Side-chain changes in a minibinder against a DUF2383 domain-containing protein

The binder covered a mostly helical surface of the target, a DUF2383 domain-containing protein. An alanine-rich stretch formed the middle of this surface, with leucines and a methionine extending the nonpolar area and charged side chains, chiefly arginines, around it.

Target sequence: MSYPEYQADLQRIHESEVYGRAVFDTAARLTRHRGRKAKWLALKALEEQTLQRYLDYMAQTGQSVIEPTGWALKGRAEGAALAAMPWRLAMTLVRNATGPFQEKFLRLKEHAKEEERAFFAYVYAHEKALEAFAEKELARDPDSLKAVESLLAG

Starting binder sequence, 93 residues: DDDDDDDDFNFDDFFNAHGINPDFDFSEYPDDDDDEDDQVSLDEFKQVFESVISELESEGGDPSQVEQFREFYEFALKIFRKFHALLDDDDDD

Structure prediction before any mutation:
Amino acid sequence: MSYPEYQADLQRIHESEVYGRAVFDTAARLTRHRGRKAKWLALKALEEQTLQRYLDYMAQTGQSVIEPTGWALKGRAEGAALAAMPWRLAMTLVRNATGPFQEKFLRLKEHAKEEERAFFAYVYAHEKALEAFAEKELARDPDSLKAVESLLAG
Amino acid sequence: DDDDDDDDFNFDDFFNAHGINPDFDFSEYPDDDDDEDDQVSLDEFKQVFESVISELESEGGDPSQVEQFREFYEFALKIFRKFHALLDDDDDD
């Protein structure tokens, strides 16, 4: 047993990836601005990669996968709302939404056994990449996708 | 299993996580590009929410969760209309 919140924190990874994929997929579908649509699609691609790594990790460790009921529906609704907002408001909300996930995933990373460390470090880096993307969009930095693209390459 | 009970699907947490209320003033967040051709279609926007409601109802969702989602939908429509009103001032010619 790692620590009392371990199972809830682990399940939150699954929840966040199913949710985030739905958010970014829906936002991309509704967004007509080609540059912004491409950004939503890059974020969606990262969610899909991390979801696959989560599923691989659970299989490798023999842990049961529990479906995160309702999170995809929540993500579709919130993705639509984000697409309908001014871009800078949407980026503020994306940045702010990472905070609660970062807290839980940092806890997983800090308590990781040696064989778990690479995966939980990656999961935490995923959330930091989303935060960095949103912060750079707010700063009008043209390299906003750099952290996301680095994780997708590696 | 505590995961499903402790992390119940809850739209109130969505509002809190985003820090938005119905009186939010979008004029403090001007769109950088101001391109009217990039506006989200109202019909496509509504179809997303209506599909979510349909799925919640068909899966026997908890009535309080369905009601919370309808409140979120009304809130999202207010956001959409406020933003469109800022962009649509030229269409009233």

In the starting design, the binder's second and third helices laid phenylalanines over target A77, A80 and A84. Its first helix and the following loop reached target L89 and L93, and an acidic loop segment lay beside target H33, R36 and R140. Each step made a change to the reference, meaning the best design up to that point. All structures and outcomes described here are computed predictions that have not been tested by experiment.

1. Q39L replaced a binder loop glutamine that only grazed target R32. Relative to the reference, predicted binding was essentially unchanged, and the change was not kept. L39 made a backbone hydrogen bond to R32, while binder D32 lost contact with target R88. The leucine side chain apparently found no nonpolar surface to cover.

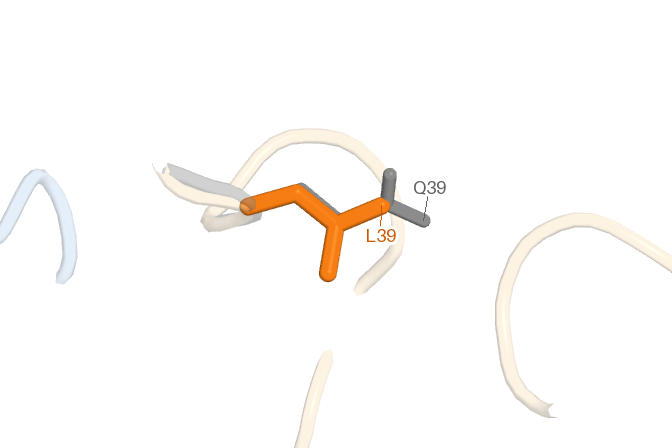
Q39L, with the old side chain in gray and the new one in orange; target residues, blue in the close-ups, are here too distant to be drawn. Each close-up shows one of several predicted models, with close polar atoms joined by dashes; the text counts only contacts that most of the models share.

2. V52M lengthened a side chain in the binder's second helix that rested against target L73 and R76. The binder was predicted to underperform the reference by a wide margin, so valine stayed. M52 touched target T26 and R76 but not L73, and the binder shifted. New salt bridges from binder E44 and E55 to target R32 and R29, respectively, did not compensate. Methionine was probably too long for the space that valine filled.

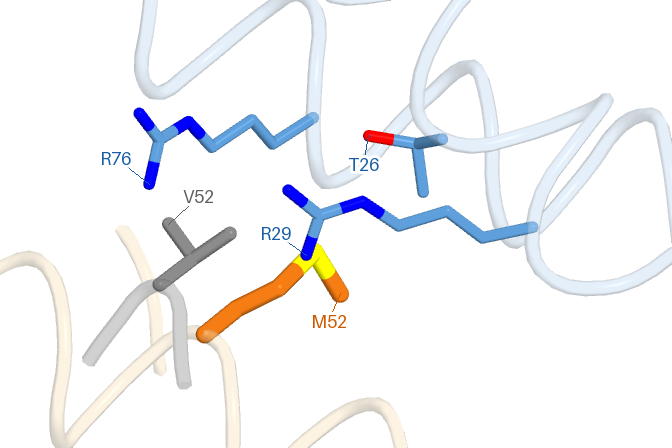
V52M near target T26, R29 and R76, with the old binder superimposed on the new pose.

3. V40Y put an aromatic ring in place of a binder loop valine that contacted target L30 and A83. Versus the reference, the variant was predicted to be the weaker binder and was dropped. Y40 lay against target L30 and R32 and hydrogen-bonded to their backbone, but it left A83. The pose moved, separating binder F9 from target G70 and K74. The ring seemed to fit only at the expense of contacts elsewhere.

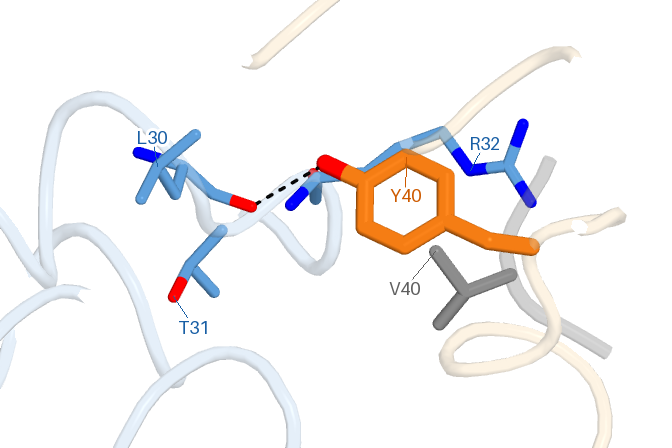
V40Y near target L30, T31 and R32, with the old binder superimposed on the new pose.

4. V52A shortened the second-helix valine that met target L73 and R76. Modelled binding deteriorated sharply relative to the reference, and the change was discarded. The variant could not be placed reliably on the target, so its contacts were unknown. A likely cause was the loss of the branched nonpolar group that had reached L73 and the stem of R76.

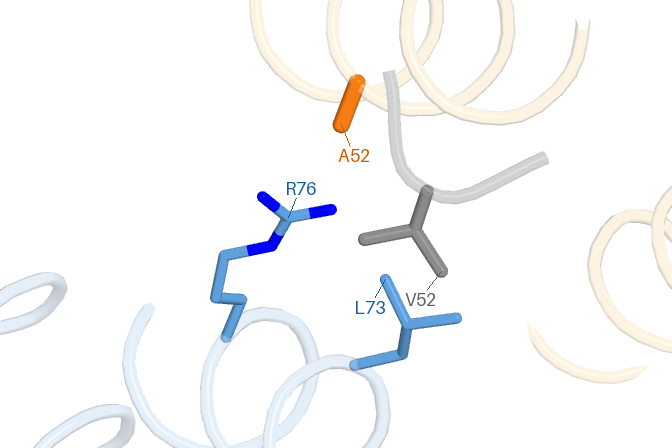
V52A near target L73 and R76, with the variant superimposed on the earlier design's pose.

5. D38H exchanged a binder loop aspartate lying against target H33 for histidine. The binder was predicted to perform like the reference, which stayed in place. H38 touched both R32 and H33 of the target, and binder E44 gained a salt bridge to R32. These additions brought no net benefit, suggesting that this loop position depended little on its charge.

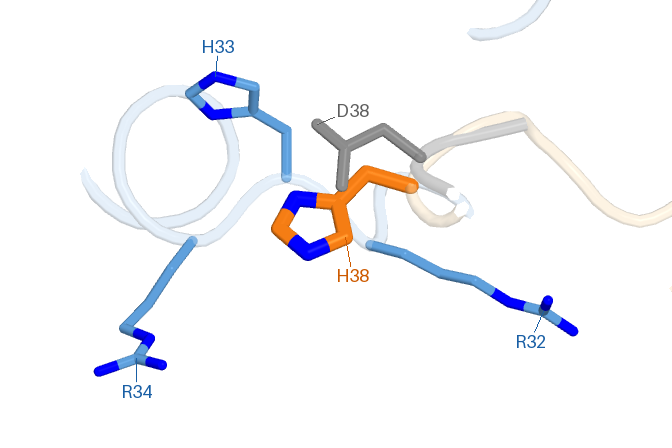
D38H beside target R32, H33 and R34.

6. F72I removed an aromatic ring in the binder's third helix that covered target A77 and E78. Versus the reference, the variant was computed to be a far weaker binder and was rejected. No dependable pose emerged. Alanine projects very little from a helix, so a large, flat side chain was probably needed to reach and cover the target here.

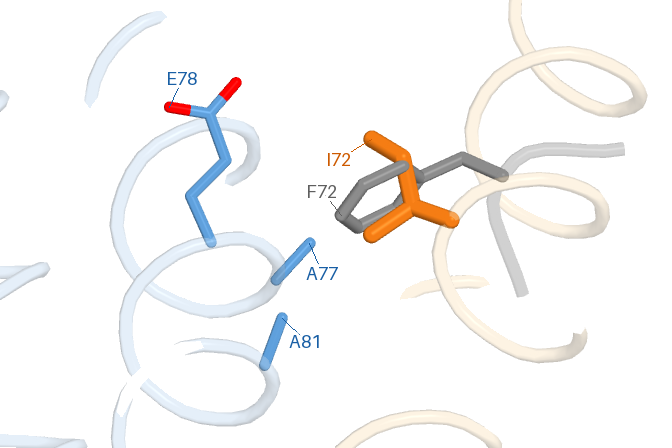
F72I beside target A77, E78 and A81.

7. D3I altered a loop residue near the binder's N-terminus that had no consistent contact with the target. Predicted binding stayed about level with the reference, and the change was not adopted. I3 likewise found no lasting partner. Elsewhere, the small rearrangements included a new hydrogen bond from binder H18 to target N96 and a lost salt bridge from binder D33 to target R36. Position 3 appeared to lie outside the working interface.

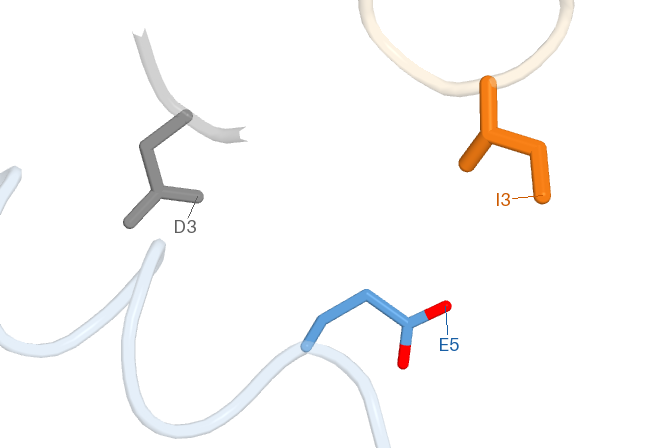
D3I near target E5, with the old binder superimposed on the new pose.

8. V52E introduced a charge where the binder's valine adjoined target L73 and R76. The binder was predicted to fall far short of the reference, and valine was retained. E52 formed salt bridges with target R29 and R76, but it gave up L73 and the pose shifted. Together with the methionine and alanine results, this suggested a need for a compact nonpolar side chain of about valine's size, which charge pairing could not replace.

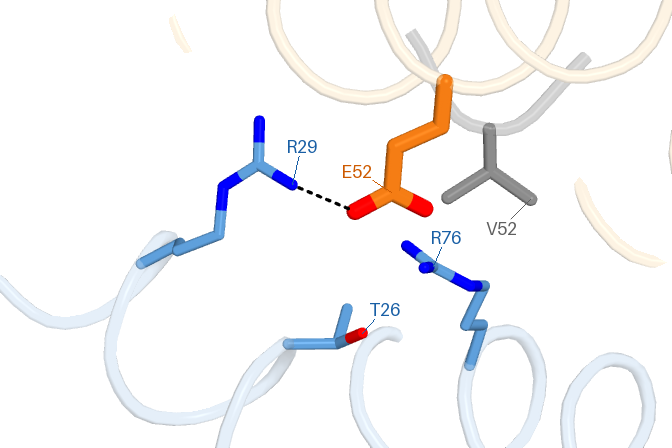
V52E near target T26, R29 and R76, with the old binder superimposed on the new pose.

9. S41E replaced a loop serine just before the binder's second helix that made only marginal contact with target R32. Versus the reference, the variant was predicted to be the stronger binder, and it became the new reference. E41 lay along R32 and formed a salt bridge with it. Binder F11 also gained contact with target E78, and binder F69 with target L73 and K74, while binder V48 left target R76. Glutamate probably supplied the reach and negative charge needed to engage the arginine.

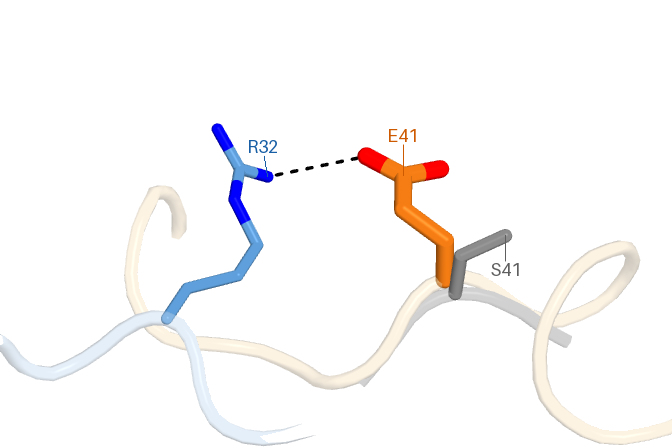
S41E beside target R32.

10. F14L reduced the size of a residue in the binder's first helix that, in the new reference, touched target L93 and A97. Computed binding remained about the same, and phenylalanine was kept. L14 held only L93, while binder F15 and F83 gained contacts with target E78 and A84, respectively. A smaller nonpolar residue seemed adequate, perhaps because other side chains made up the difference.

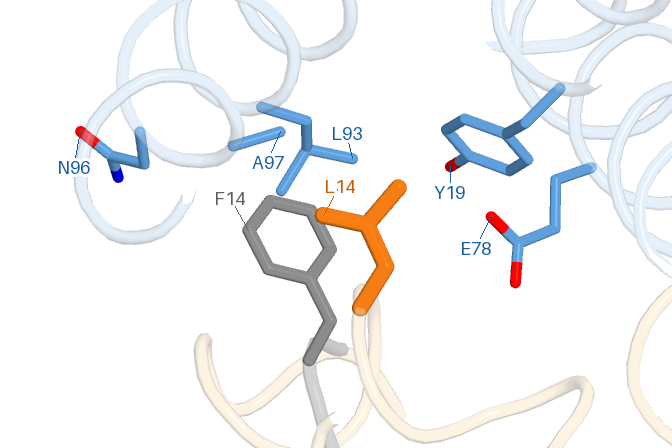
F14L among target Y19, E78, L93, N96 and A97.

11. E41T placed threonine at the binder loop position whose glutamate was paired with target R32. The binder was predicted to underperform the reference severely, so glutamate stayed. T41 scarcely reached R32, and the contacts of binder F11 with target E78 and of binder F69 with target L73 and K74 disappeared. Both short hydroxyl side chains had now fared worse than glutamate, supporting the inference that length and charge mattered here.

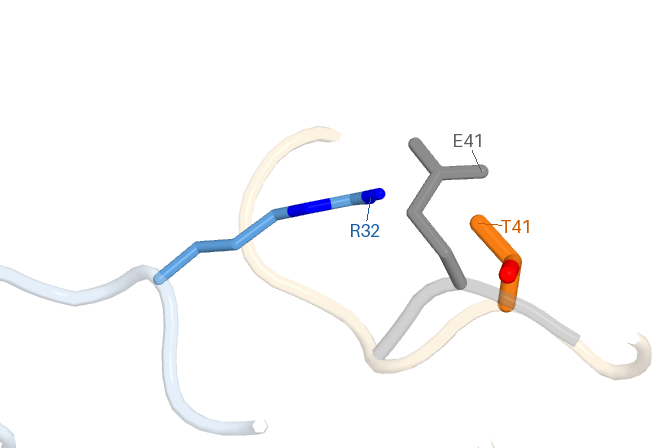
E41T beside target R32.

12. F49V shrank a residue in the binder's second helix that sat over target A77 and A80. Versus the reference, the variant was expected to be much the weaker binder and was set aside. V49 had no persistent target contact. Binder F45 also parted from target A84, binder V48 from A80, and binder F11 from E78. Valine was probably too short to reach the alanines, loosening the surrounding interface as well.

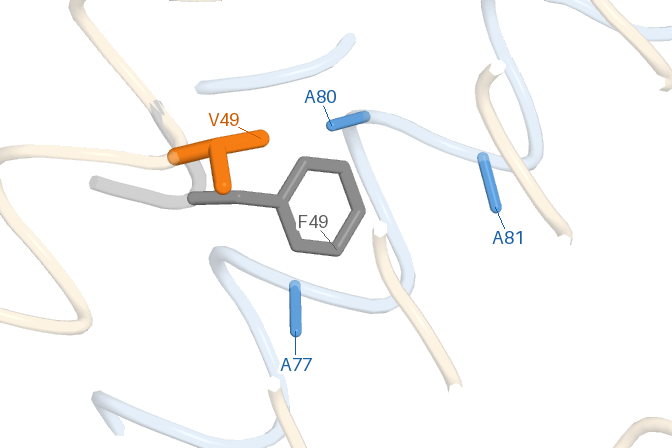
F49V beside target A77, A80 and A81.

13. D6L replaced an aspartate in the binder's N-terminal loop that just brushed target R12. Relative to the reference, predicted binding held steady, and the change was not carried forward. L6 settled against target W71. Leucine suits a tryptophan surface, but a contact made from a presumably flexible tail may have contributed little.

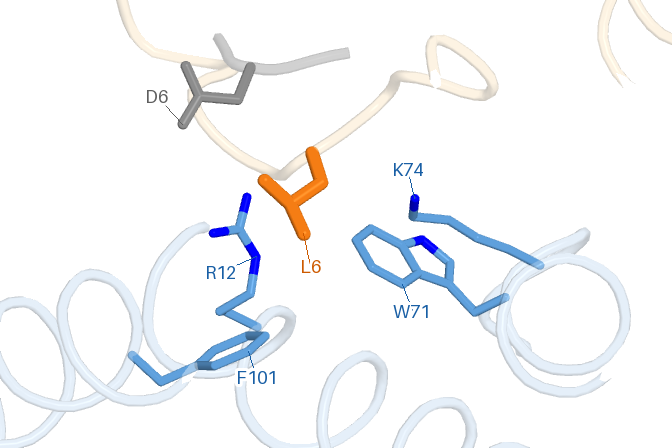
D6L near target R12, W71, K74 and F101, with the old binder superimposed on the new pose.

14. D8V changed another aspartate in that binder loop, one already touching target W71. The modelled binder performed much like the reference, which was retained. V8 contacted target G70, W71 and K74, while binder F14 lost target A97 and binder F15 lost target L93. The local gain may have been offset by these losses along the first helix.

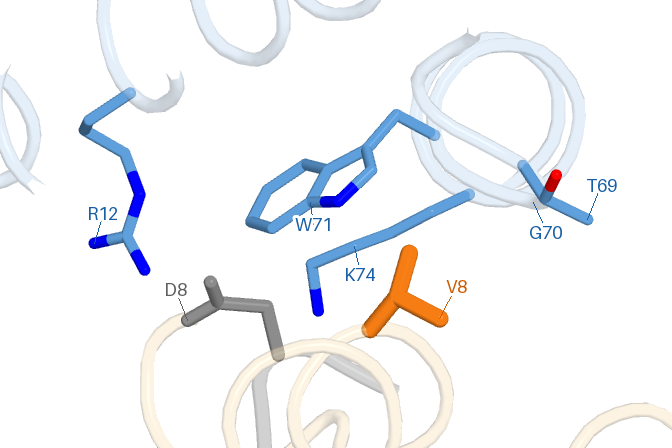
D8V among target R12, T69, G70, W71 and K74.

15. H18I replaced a histidine in the binder's first helix that touched target L93 and N96 and hydrogen-bonded to the latter. Versus the reference, the variant was predicted to bind more strongly and became the reference, now carrying H18I/S41E. I18 nestled against target L89 and L93, and binder A17 made a backbone hydrogen bond to N96. Binder F14 moved from target A97 to A81 and M85, while binder F15 left M85 and L93. Isoleucine probably matched the leucine patch better, and N96 still had a partner.

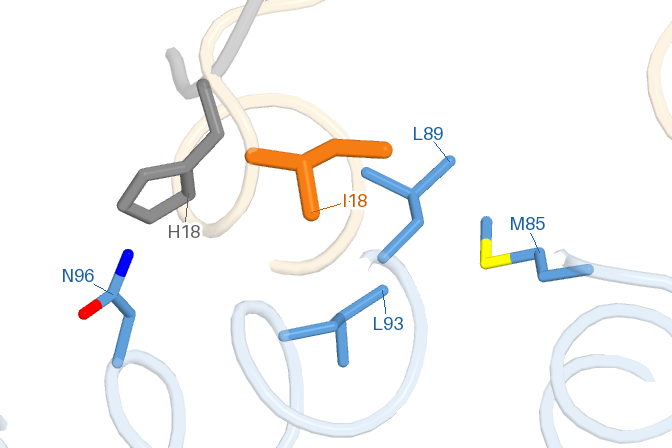
H18I among target M85, L89, L93 and N96.

16. Y29E substituted an acid for a binder loop tyrosine that leaned on target L89. Predicted binding deteriorated relative to the reference, and the change was dropped. E29 made no stable contact with the target. Binder F24 and F26 came onto L89, but binder I18 lost it and binder F14 left target A81. A charged side chain was likely a poor substitute for a ring covering leucine.

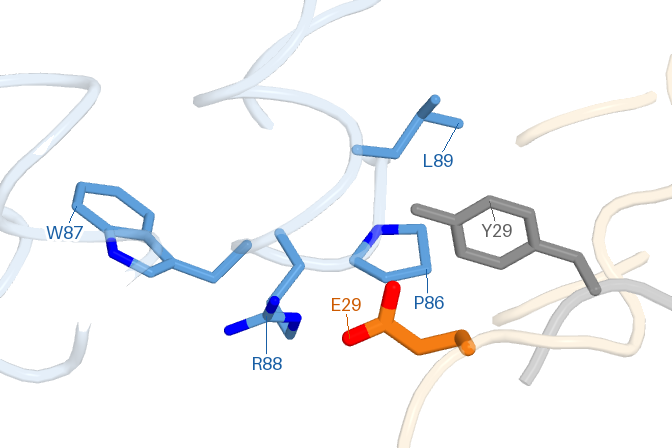
Y29E near target P86, W87, R88 and L89, with the old binder superimposed on the new pose.

17. F45S put serine in place of a phenylalanine in the binder's second helix that spanned target A80 and A84. The binder was predicted to perform far below the reference and was rejected. Its position on the target was too uncertain to assign contacts. A small polar residue presumably left the alanines uncovered, consistent with the cost of removing the rings at binder positions 49 and 72.

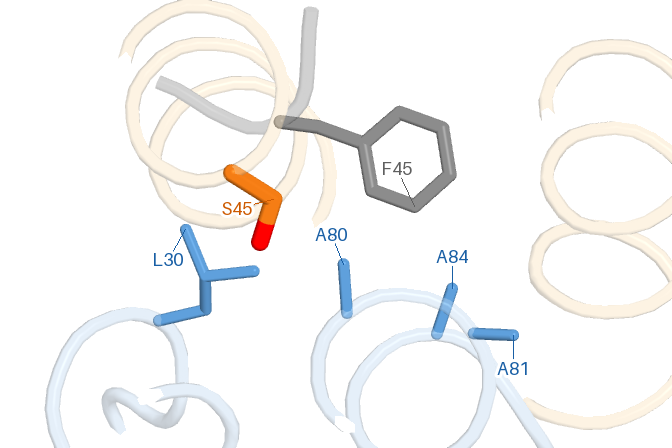
F45S near target L30, A80, A81 and A84, with the variant superimposed on the earlier design's pose.

18. D38H was applied to the current reference, in which this binder loop aspartate lay against target R36 and formed a salt bridge with it. The variant was predicted to be about as good a binder as the reference and was not kept. H38 instead touched target M85 and P86, and binder F11 lost contact with target K74. The new contacts may have balanced the lost salt bridge, and the position again appeared tolerant, as in step 5.

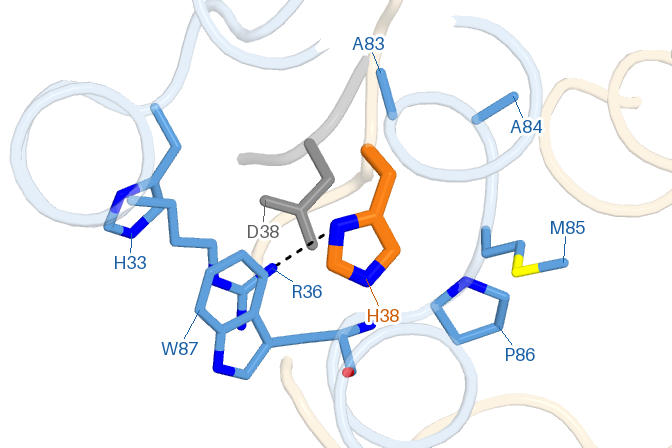
D38H among target H33, R36, A83, A84, M85, P86 and W87.

The best design overall was H18I/S41E. It was predicted to bind far better than the starting design, and its interface was modelled with confidence.

Final binder sequence: DDDDDDDDFNFDDFFNAIGINPDFDFSEYPDDDDDEDDQVELDEFKQVFESVISELESEGGDPSQVEQFREFYEFALKIFRKFHALLDDDDDD

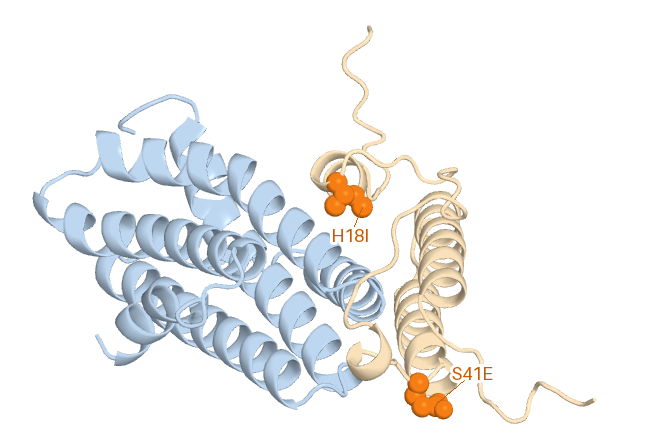
The whole final complex, with the target in pale blue, the binder in pale orange and the side chains changed by H18I/S41E as orange spheres.

The predictions favored a binder that covered the target's alanine-rich stretch, from A77 to A84, with large aromatic side chains at binder positions 45, 49 and 72. Beside this core they favored compact nonpolar residues: valine at 52 against target L73 and R76, and valine at 40 against target L30 and A83. The target's L89 and L93 patch was best served by isoleucine at binder position 18 and tyrosine at 29, with either phenylalanine or leucine at 14.

At the edge, the predictions favored glutamate at binder position 41, near target R32. In the final model, however, binder E44 held the salt bridge to R32, so the benefit may have come from acidic character in that region more than from one fixed pair. Changes at binder positions 3, 6, 8, 38 and 39 made little predicted difference, even when they added contacts. The changes to avoid were shrinking the core phenylalanines, resizing or charging V52, placing a bulky ring at 40, shortening E41 to a neutral residue, and replacing Y29 with an acid. New hydrogen bonds or salt bridges did not rescue predicted binding when they came at the cost of the close nonpolar fit.